Student: How does a nanobody grip a site where greasy side chains sit right beside charged ones? It has to cover the former while finding compatible neighbours for the latter. The target here is an acyl carrier protein from unclassified Candidatus Omnitrophota.

Target sequence: MTPNSALAVRESSKIKSDVRKLVAQIAKMDAGKVRESASIRDDLGIDSLAAMEILASIEKRLGIVIDEAKAFDVVTVEDLLDLVTQCLKKKKRL

Starting nanobody: QVQLQESGGGLVQAGGSLRLSCAASGNIFSIDAMGWYRQAPGKEREFVAGIEDDRTLYADSVKGRFTISRDNAKNTVYLQMNSLKPEDTAVYYCAAMRPGGLGAYWGQGTQVTVSS

Backbone model:
């Protein structure tokens, strides 16, 4: 494994941890309960109003732009984490 | 599918007021919360206000100046904007959240320009 591959894995894991904490803050729950396989709305009980806030808050905190078309299909925490990671990788390559 | 049509934008002097409307049509049973976002030139889109049933949420920058309301019989959401400031200048977008995720339907936007 090259050093760049190990660093990229650590940065991706840190980004995912930060996003999970932000979701937990908005949903007023423990970050440990924000599991990747959980559906954001049904399993975490995040209501529609809190969902409106989540994407905007992530964009502001991370300085990224999330494409509405890609966000349209986000259901689980894993879907959200993957989308945010993709947006951050694209931003860094600019 | 759901269509959202914004109206009520325009040019207003600082300290003035505007009322934005967003009418939803189509499969309205496939939407939950509705609300408003705004985007100023060169900035990220930001949340402004949202409403679901009798619950509301406001961004700190507009709290006390803006009021969101909803007329369920007309499937229309309103944003009453008072004490407008030049920093409120933006394109205002209506959004309607889908059930089960973070997806939303979006309007085309209406321009609000606040002159000093």
């Amino acid at each position: 494994m090259t050093p760049n591959s190990a660093l990229a894995v650590r940065e991706s894991s840190k980004i995912k941890s930060d996003v999970r904490k932000l979701v937990a803050q908005i949903a007023k729950m423990d970050a440990g309960k924000v599991r990747e396989s959980a559906s954001i709305r049904d399993d975490l009980g995040i209501d529609s109003l809190a969902a409106m806030e989540i994407l905007a808050s992530i964009e502001k905190r991370l300085g990224i732009v999330i494409d509405e078309a890609k966000a349209f299909d986000v259901v689980t925490v894993e879907d959200l984490l993957d989308l945010v990671t993709q947006c951050l990788k694209k931003k860094k390559r600019l | 599918q759901v269509q959202l049509q914004e109206s009520g934008g325009g040019l207003v002097q600082a300290g003035g007021s505007l009322r934005l409307s967003c009418a939803a049509s189509g499969n309205i049973f496939s939407i939950d919360a509705m609300g408003w976002y705004r985007q100023a030139p060169g900035k990220e889109r930001e949340f402004v206000a949202g409403i679901e049933d009798d619950r509301t949420l406001y961004a700190d920058s507009v709290k006390g100046r803006f009021t969101i309301s909803r007329d369920n019989a007309k499937n229309t959401v309103y944003l009453q904007m008072n004490s407008l400031k030049p920093e409120d200048t933006a394109v205002y977008y209506c959004a309607a959240m889908r059930p089960g995720g973070l997806g939303a339907y979006w309007g085309q936007g209406t321009q609000v320009t606040v002159s000093s």

Tutor: The largely helical site offers hydrophobic Leu49, Met52 and Phe72 among charged Arg41, Asp47, Glu59 and Glu68. All structures and changes in binding here are predictions, not measurements. Numbering is sequential along each chain, with no antibody scheme, and each mutant is compared with the parent sequence, meaning the best design so far.

Student: How does binding shift, if at all, with binder Gly50 to Val?

Tutor: It is predicted to fall sharply. Gly50, in CDR2, only grazes target Leu49 and Met52, and with valine no reliable binding arrangement emerges. There may be no room for a branched side chain.

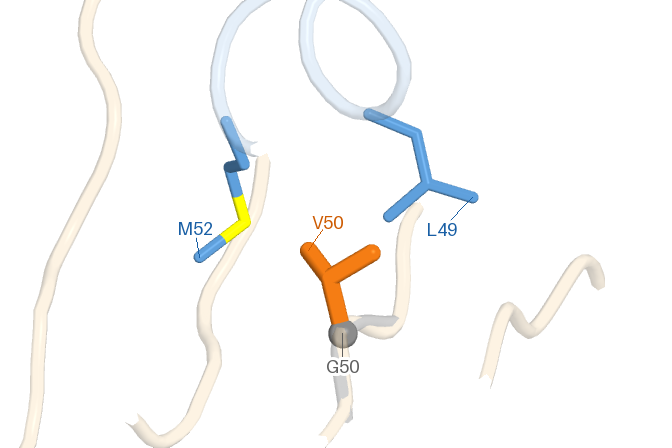
Gly50 to Val is laid onto the parent's pose near target Leu49 and Met52, with the old residue gray, the new orange and the target blue. These views use one predicted model apiece and draw its polar contacts as dashes; the text counts only contacts that most of the models share.

Student: Is the Glu52 to Gln mutant a stronger binder?

Tutor: Yes, it is predicted to be stronger, and it becomes the parent sequence. The CDR2 glutamate puts a negative charge close to target Asp47. Neutral glutamine rests against Asp47 and Leu49 and hydrogen bonds to the Leu49 backbone. Relief of repulsion is a likely explanation.

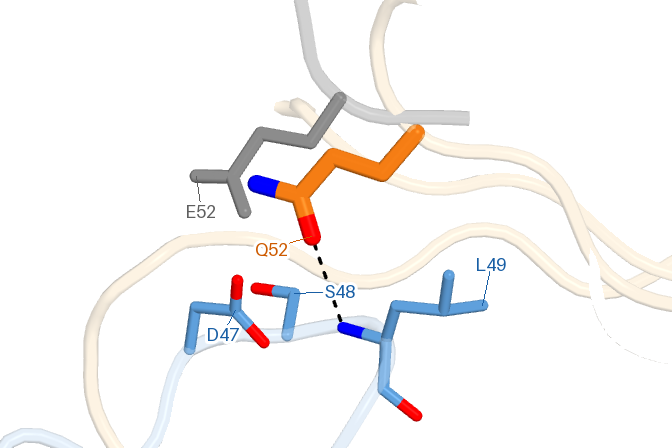
Glu52 to Gln is shown with target Asp47, Ser48 and Leu49.

Student: Does binding survive Ala33 to Leu intact?

Tutor: No, predicted binding weakens greatly. This CDR1 alanine nestles against target Ser48 and Met52, whereas the mutant has no convincing docked structure. Leucine is probably too bulky.

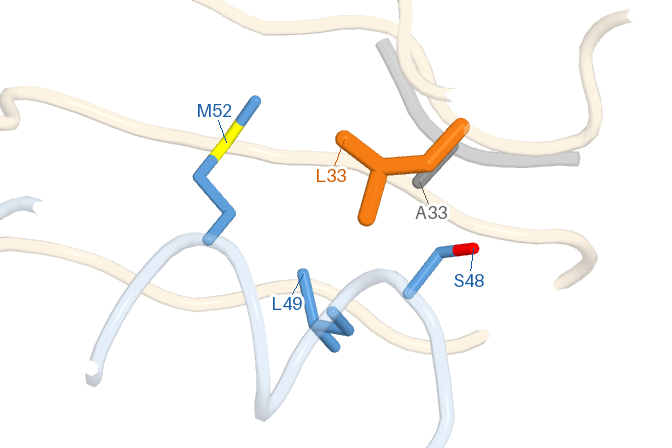
Ala33 to Leu is shown with target Ser48, Leu49 and Met52.

Student: Can you assess whether Met97 to Glu damages binding?

Tutor: It does; modelled binding suffers. Either side chain at this CDR3 position lies against target Ser48 and Met52, but glutamate presumably pays to shed water in a partly nonpolar spot. Binder Leu102 and Gly103 also lose their backbone hydrogen bonds to target Ala71.

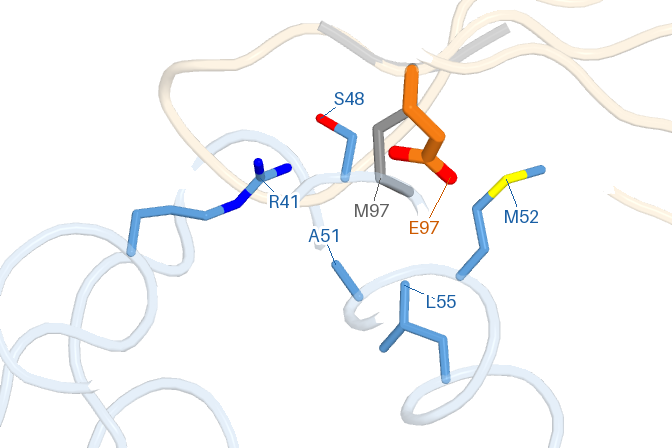
Met97 to Glu is shown with target Arg41, Ser48, Ala51, Met52 and Leu55.

Student: Would Pro99 to Tyr be expected to raise or lower binding?

Tutor: Neither; predicted binding stays about level, so proline stays. Its backbone hydrogen bond from CDR3 to target Arg41 disappears, and tyrosine finds no lasting contact. The Ala71 bonds go here too, so their loss alone is unlikely to explain the Met97 result.

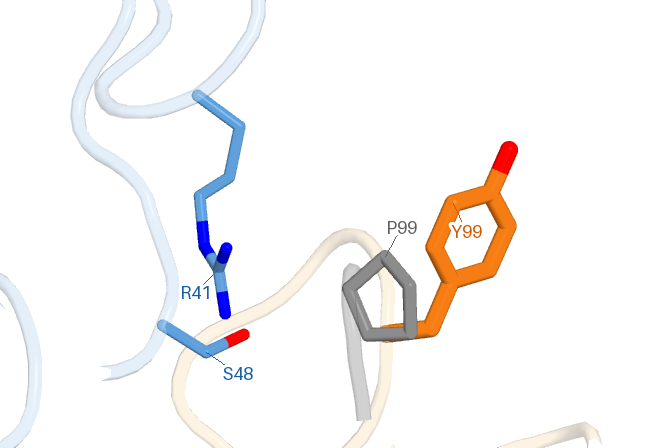
Pro99 to Tyr is shown with target Arg41 and Ser48.

Student: How does binding shift with Ala33 to Ser?

Tutor: Downward, in the prediction. Serine hydrogen bonds to target Ser48 but gives up alanine's contact with Met52. Target Arg41 gains a salt bridge with binder Asp32 while losing hydrogen bonds to the backbones of binder Arg98 and Gly101. Taken with leucine, this suggests the position needs something both small and nonpolar.

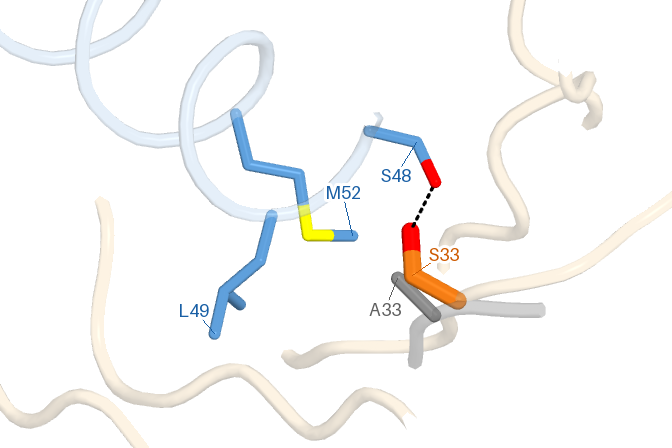
Ala33 to Ser is shown with target Ser48, Leu49 and Met52.

Student: Is the Gly50 to Ile mutant stronger than the parent sequence?

Tutor: No, it is predicted to be far weaker. Glycine only brushes target Leu49, while isoleucine presses on Leu49 and Met52, and binder Ala33 loses contact with target Ser48. As with valine, added bulk may prevent the surrounding surface from seating properly.

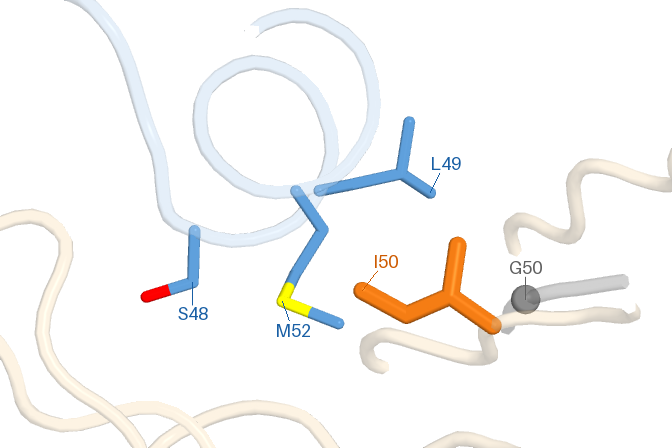
Gly50 to Ile is shown with target Ser48, Leu49 and Met52.

Student: Does binding survive Arg55 to Lys, Thr56 to Ser and Gly103 to Leu together?

Tutor: No, computed binding weakens. In CDR2, lysine keeps the salt bridge to target Asp47 but loses arginine's packing against Leu49, and position 56 remains marginal. In CDR3, leucine exchanges a backbone bond with target Ala71 for contact with Phe72, and the loop loses bonds to target Arg41. No single substitution can be blamed.

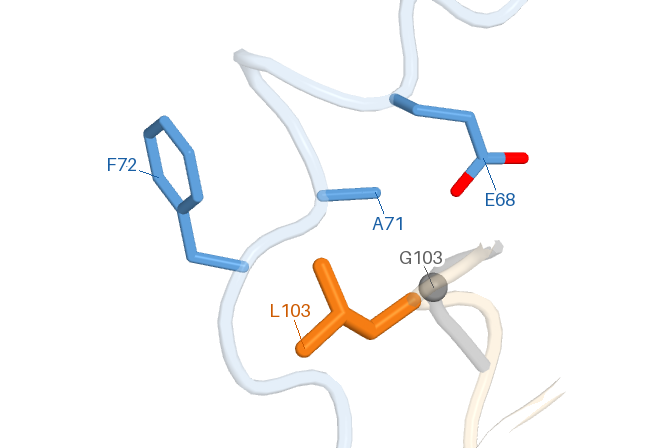
Gly103 to Leu is shown with target Glu68, Ala71 and Phe72.

Student: Would Pro99 to Ala raise or lower binding?

Tutor: Neither; it is expected to leave binding about the same, and it is not kept. Alanine loses the backbone bond to target Arg41 and just skims Ser48. With both large and small replacements tolerated, this side chain seems to contribute little.

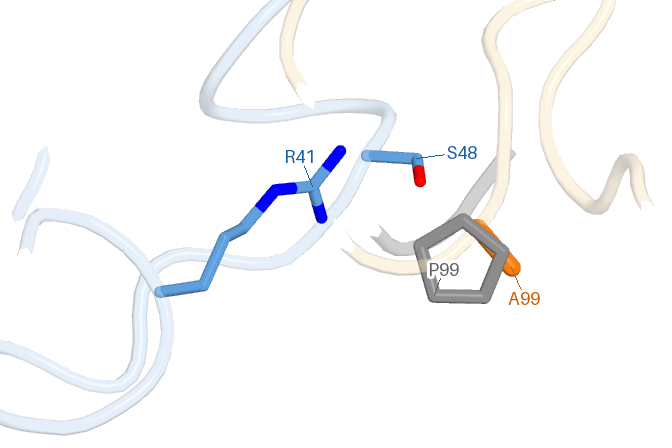
Pro99 to Ala is shown with target Arg41 and Ser48.

Student: Does Gly103 to Tyr damage binding?

Tutor: It does; predicted binding suffers. Tyrosine reaches target Glu68 and Phe72, but the backbone bonds to Ala71 go, and binder Tyr105 loses its own contact with Phe72. The new ring may displace its neighbour or restrict a loop shape that glycine allows.

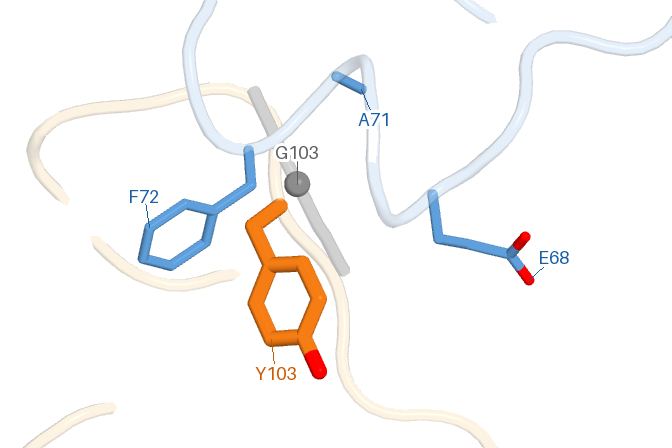
Gly103 to Tyr is shown with target Glu68, Ala71 and Phe72.

Student: Which way, if any, does binding shift with Ala104 to Leu?

Tutor: It is predicted to shift upward, making this the parent sequence. The CDR3 alanine scarcely reaches target Phe72, whereas leucine settles against target Met52. Covering more of that hydrophobic side chain plausibly supplies the gain.

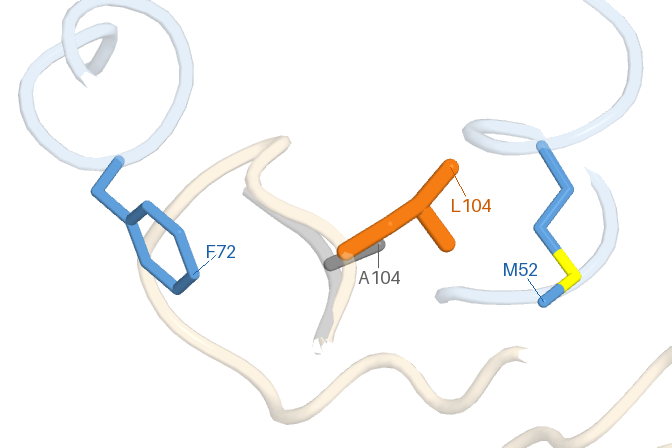
Ala104 to Leu is shown with target Met52 and Phe72.

Student: Does Gln52 to Leu make a stronger binder?

Tutor: No, it is equivalent in the prediction, and glutamine stays. Leucine still lies against target Asp47 and Leu49 but lacks glutamine's hydrogen bonds to the Ser48 and Leu49 backbones. That suggests the earlier gain comes mainly from removing the negative charge.

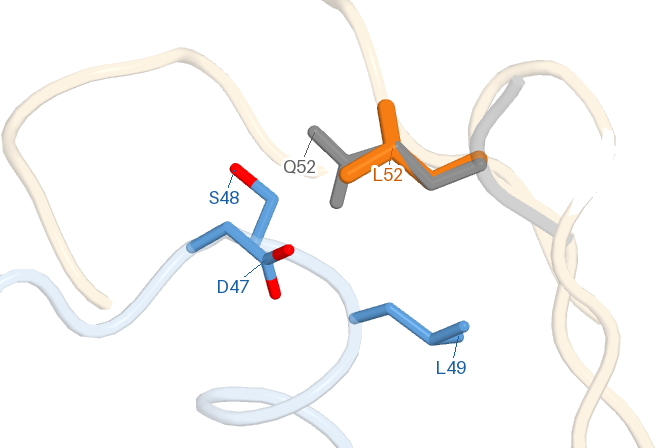
Gln52 to Leu is shown with target Asp47, Ser48 and Leu49.

Student: Does binding survive Tyr105 to Gly?

Tutor: Yes, predicted binding is essentially intact, though the parent sequence keeps tyrosine. This CDR3 ring rests on target Phe72, and glycine makes no steady contact in its place. Even an attractive aromatic pairing can apparently be dispensable.

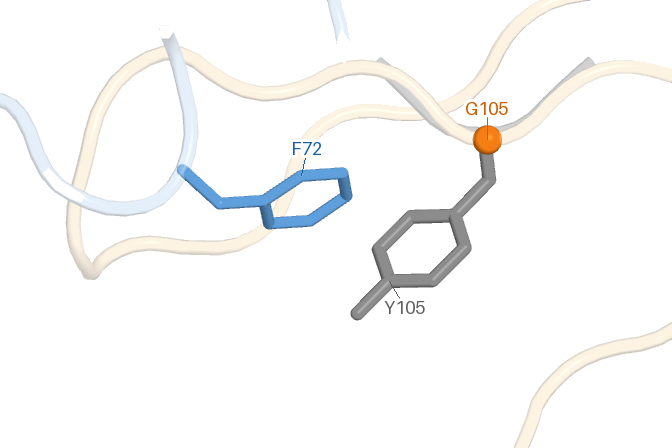
Tyr105 to Gly is shown with target Phe72.

Student: Can you assess whether combining Met97 to Thr, Arg98 to Glu and Gly103 to Ser damages binding?

Tutor: It does; computed binding suffers badly. Threonine retains contact with target Ser48 and Met52 but not Ala51, and glutamate loses the backbone bond to target Arg41. Serine, unlike the loosely touching glycine, bonds to the target Glu68 backbone, yet binder Leu102 comes off target Ile40. CDR3 seems to sit less well, although the individual effects cannot be separated.

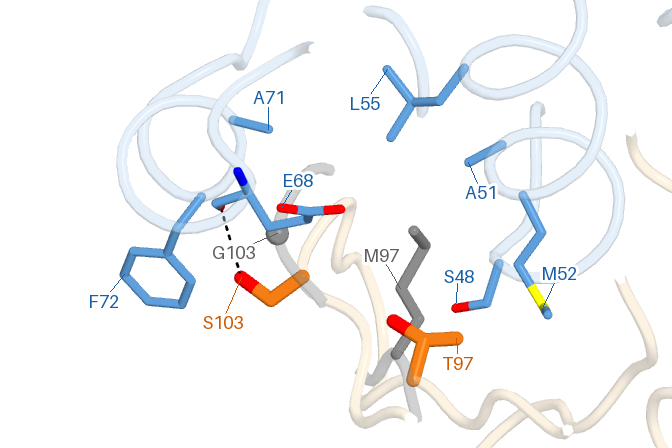
Met97 to Thr and Gly103 to Ser are shown with target Ser48, Ala51, Met52, Leu55, Glu68, Ala71 and Phe72.

Student: Would Ser30 to Gly, Pro99 to Arg and Gly101 to Gln together raise or lower binding?

Tutor: They are expected to raise it, and all three enter the parent sequence. Gln101 in CDR3 keeps the backbone bond to target Arg41 and adds packing against Phe72. Before and after, position 30 in CDR1 has no steady contact and position 99 only grazes the target. Binder Phe47 gains contact with target Met52 as binder Leu104 loses it. Glutamine is a tempting explanation, but the credit belongs to the set.

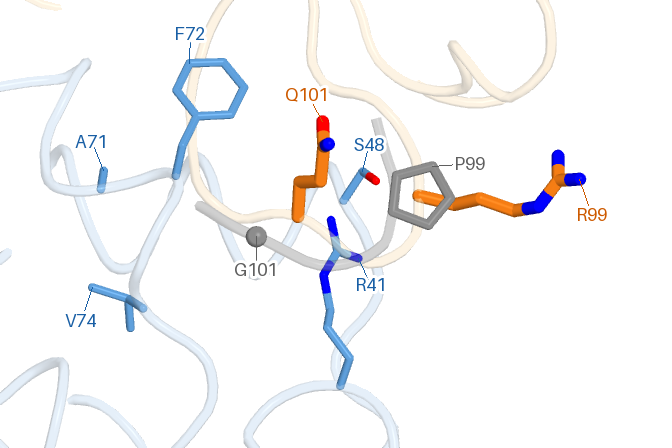
Gly101 to Gln and Pro99 to Arg are shown with target Arg41, Ser48, Ala71, Phe72 and Val74.

Student: How does binding shift with Leu57 to Phe, Leu102 to Arg and Tyr105 to Asn?

Tutor: Steeply downward in the prediction, with no dependable bound arrangement. In the parent sequence, Leu57 in CDR2 touches target Glu53, Leu102 in CDR3 touches target Ile40 and Arg41, and Tyr105 touches target Phe72. Arginine may fit poorly beside a hydrophobic residue and another positive charge, but the other substitutions could contribute.

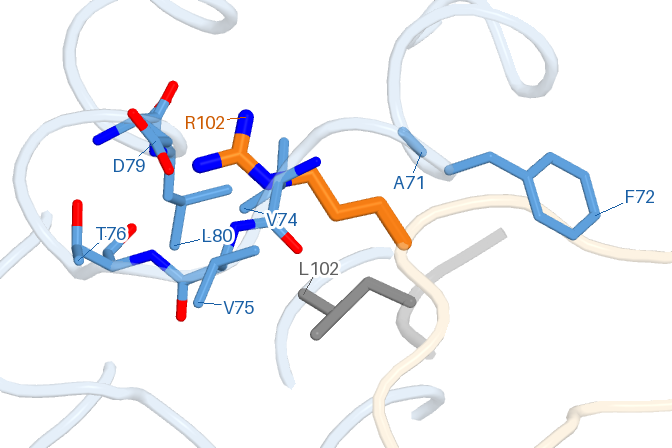
Leu102 to Arg is laid onto the parent's pose near target Ala71, Phe72, Val74, Asp79 and Leu80.

Student: Is the Met34 to Ala mutant a stronger binder?

Tutor: No, it is predicted to be equivalent, and methionine stays. Either residue at this CDR1 position hardly reaches target Met52. Packing on Met52 passes from binder Phe47 back to Leu104, with no evident cost.

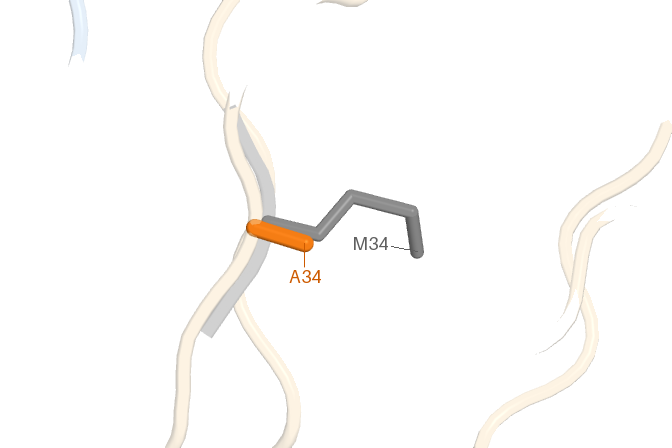
Met34 to Ala is shown with no target residue close enough to draw.

Student: Does binding survive Arg98 to Lys, Arg99 to Asp and Leu104 to Asn?

Tutor: Yes, modelled binding holds about level, and the parent sequence is unchanged. Lysine keeps the backbone bond to target Arg41, and position 99 remains peripheral despite the charge reversal. Leu104 now only skims the target, while asparagine there makes a backbone hydrogen bond to target Glu68. Leucine thus seems replaceable in this setting, though the substitutions might offset one another.

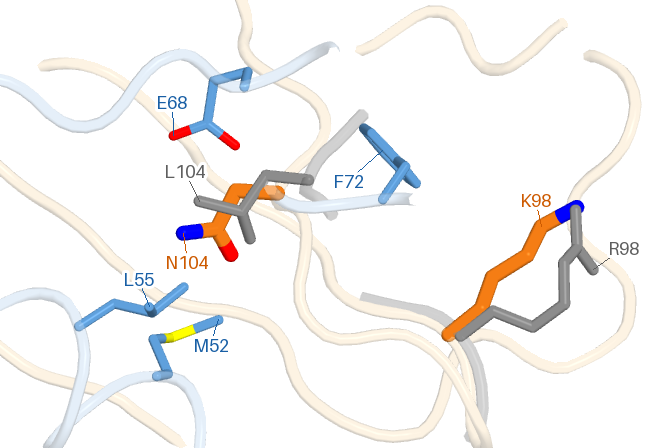
Leu104 to Asn and Arg98 to Lys are shown with target Met52, Leu55, Glu68 and Phe72.

Student: Which design comes out best overall?

Tutor: The one carrying Ser30 to Gly, Glu52 to Gln, Pro99 to Arg, Gly101 to Gln and Ala104 to Leu. It is predicted to bind far better than the start, with a confidently modelled interface.

Final sequence: QVQLQESGGGLVQAGGSLRLSCAASGNIFGIDAMGWYRQAPGKEREFVAGIQDDRTLYADSVKGRFTISRDNAKNTVYLQMNSLKPEDTAVYYCAAMRRGQLGLYWGQGTQVTVSS

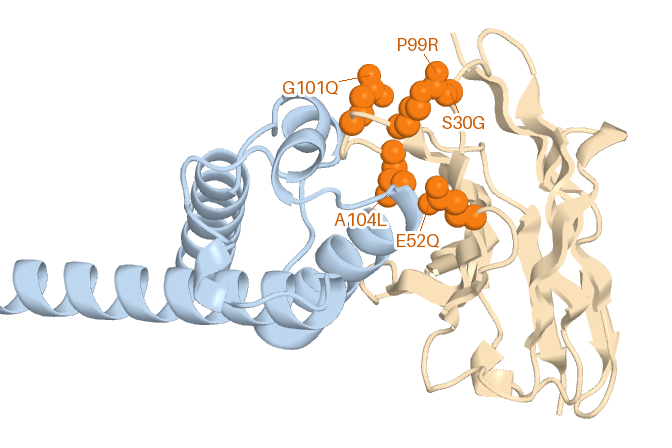
The final complex shows the target in pale blue and the binder in pale orange, with side chains that differ from the start as orange spheres.

Student: What does this target want from a binder?

Tutor: The predictions favor a close fit around target Ser48, Leu49 and Met52, with glycine at binder position 50, alanine at 33 and nonpolar methionine at 97. Beside target Asp47, they favor a neutral residue at binder position 52, either glutamine or leucine. In CDR3 they favor Gly103, and Gln101 as part of the set with Gly30 and Arg99. Leucine does better than alanine at 104, though its value seems to depend on its neighbours.

The modelled interface also rests on binder Leu102 against target Ile40 and Arg41, on CDR3 backbone bonds to Arg41, and on salt bridges from binder Arg55 to target Asp47 and binder Arg45 to target Glu59 and Glu68, although their separate contributions are unknown. Binder positions 34, 99 and 105 look tolerant. The predictions argue against bulk at 33, 50 or 103, serine at 33, negative charge at 52 or 97 and, less certainly, arginine at 102.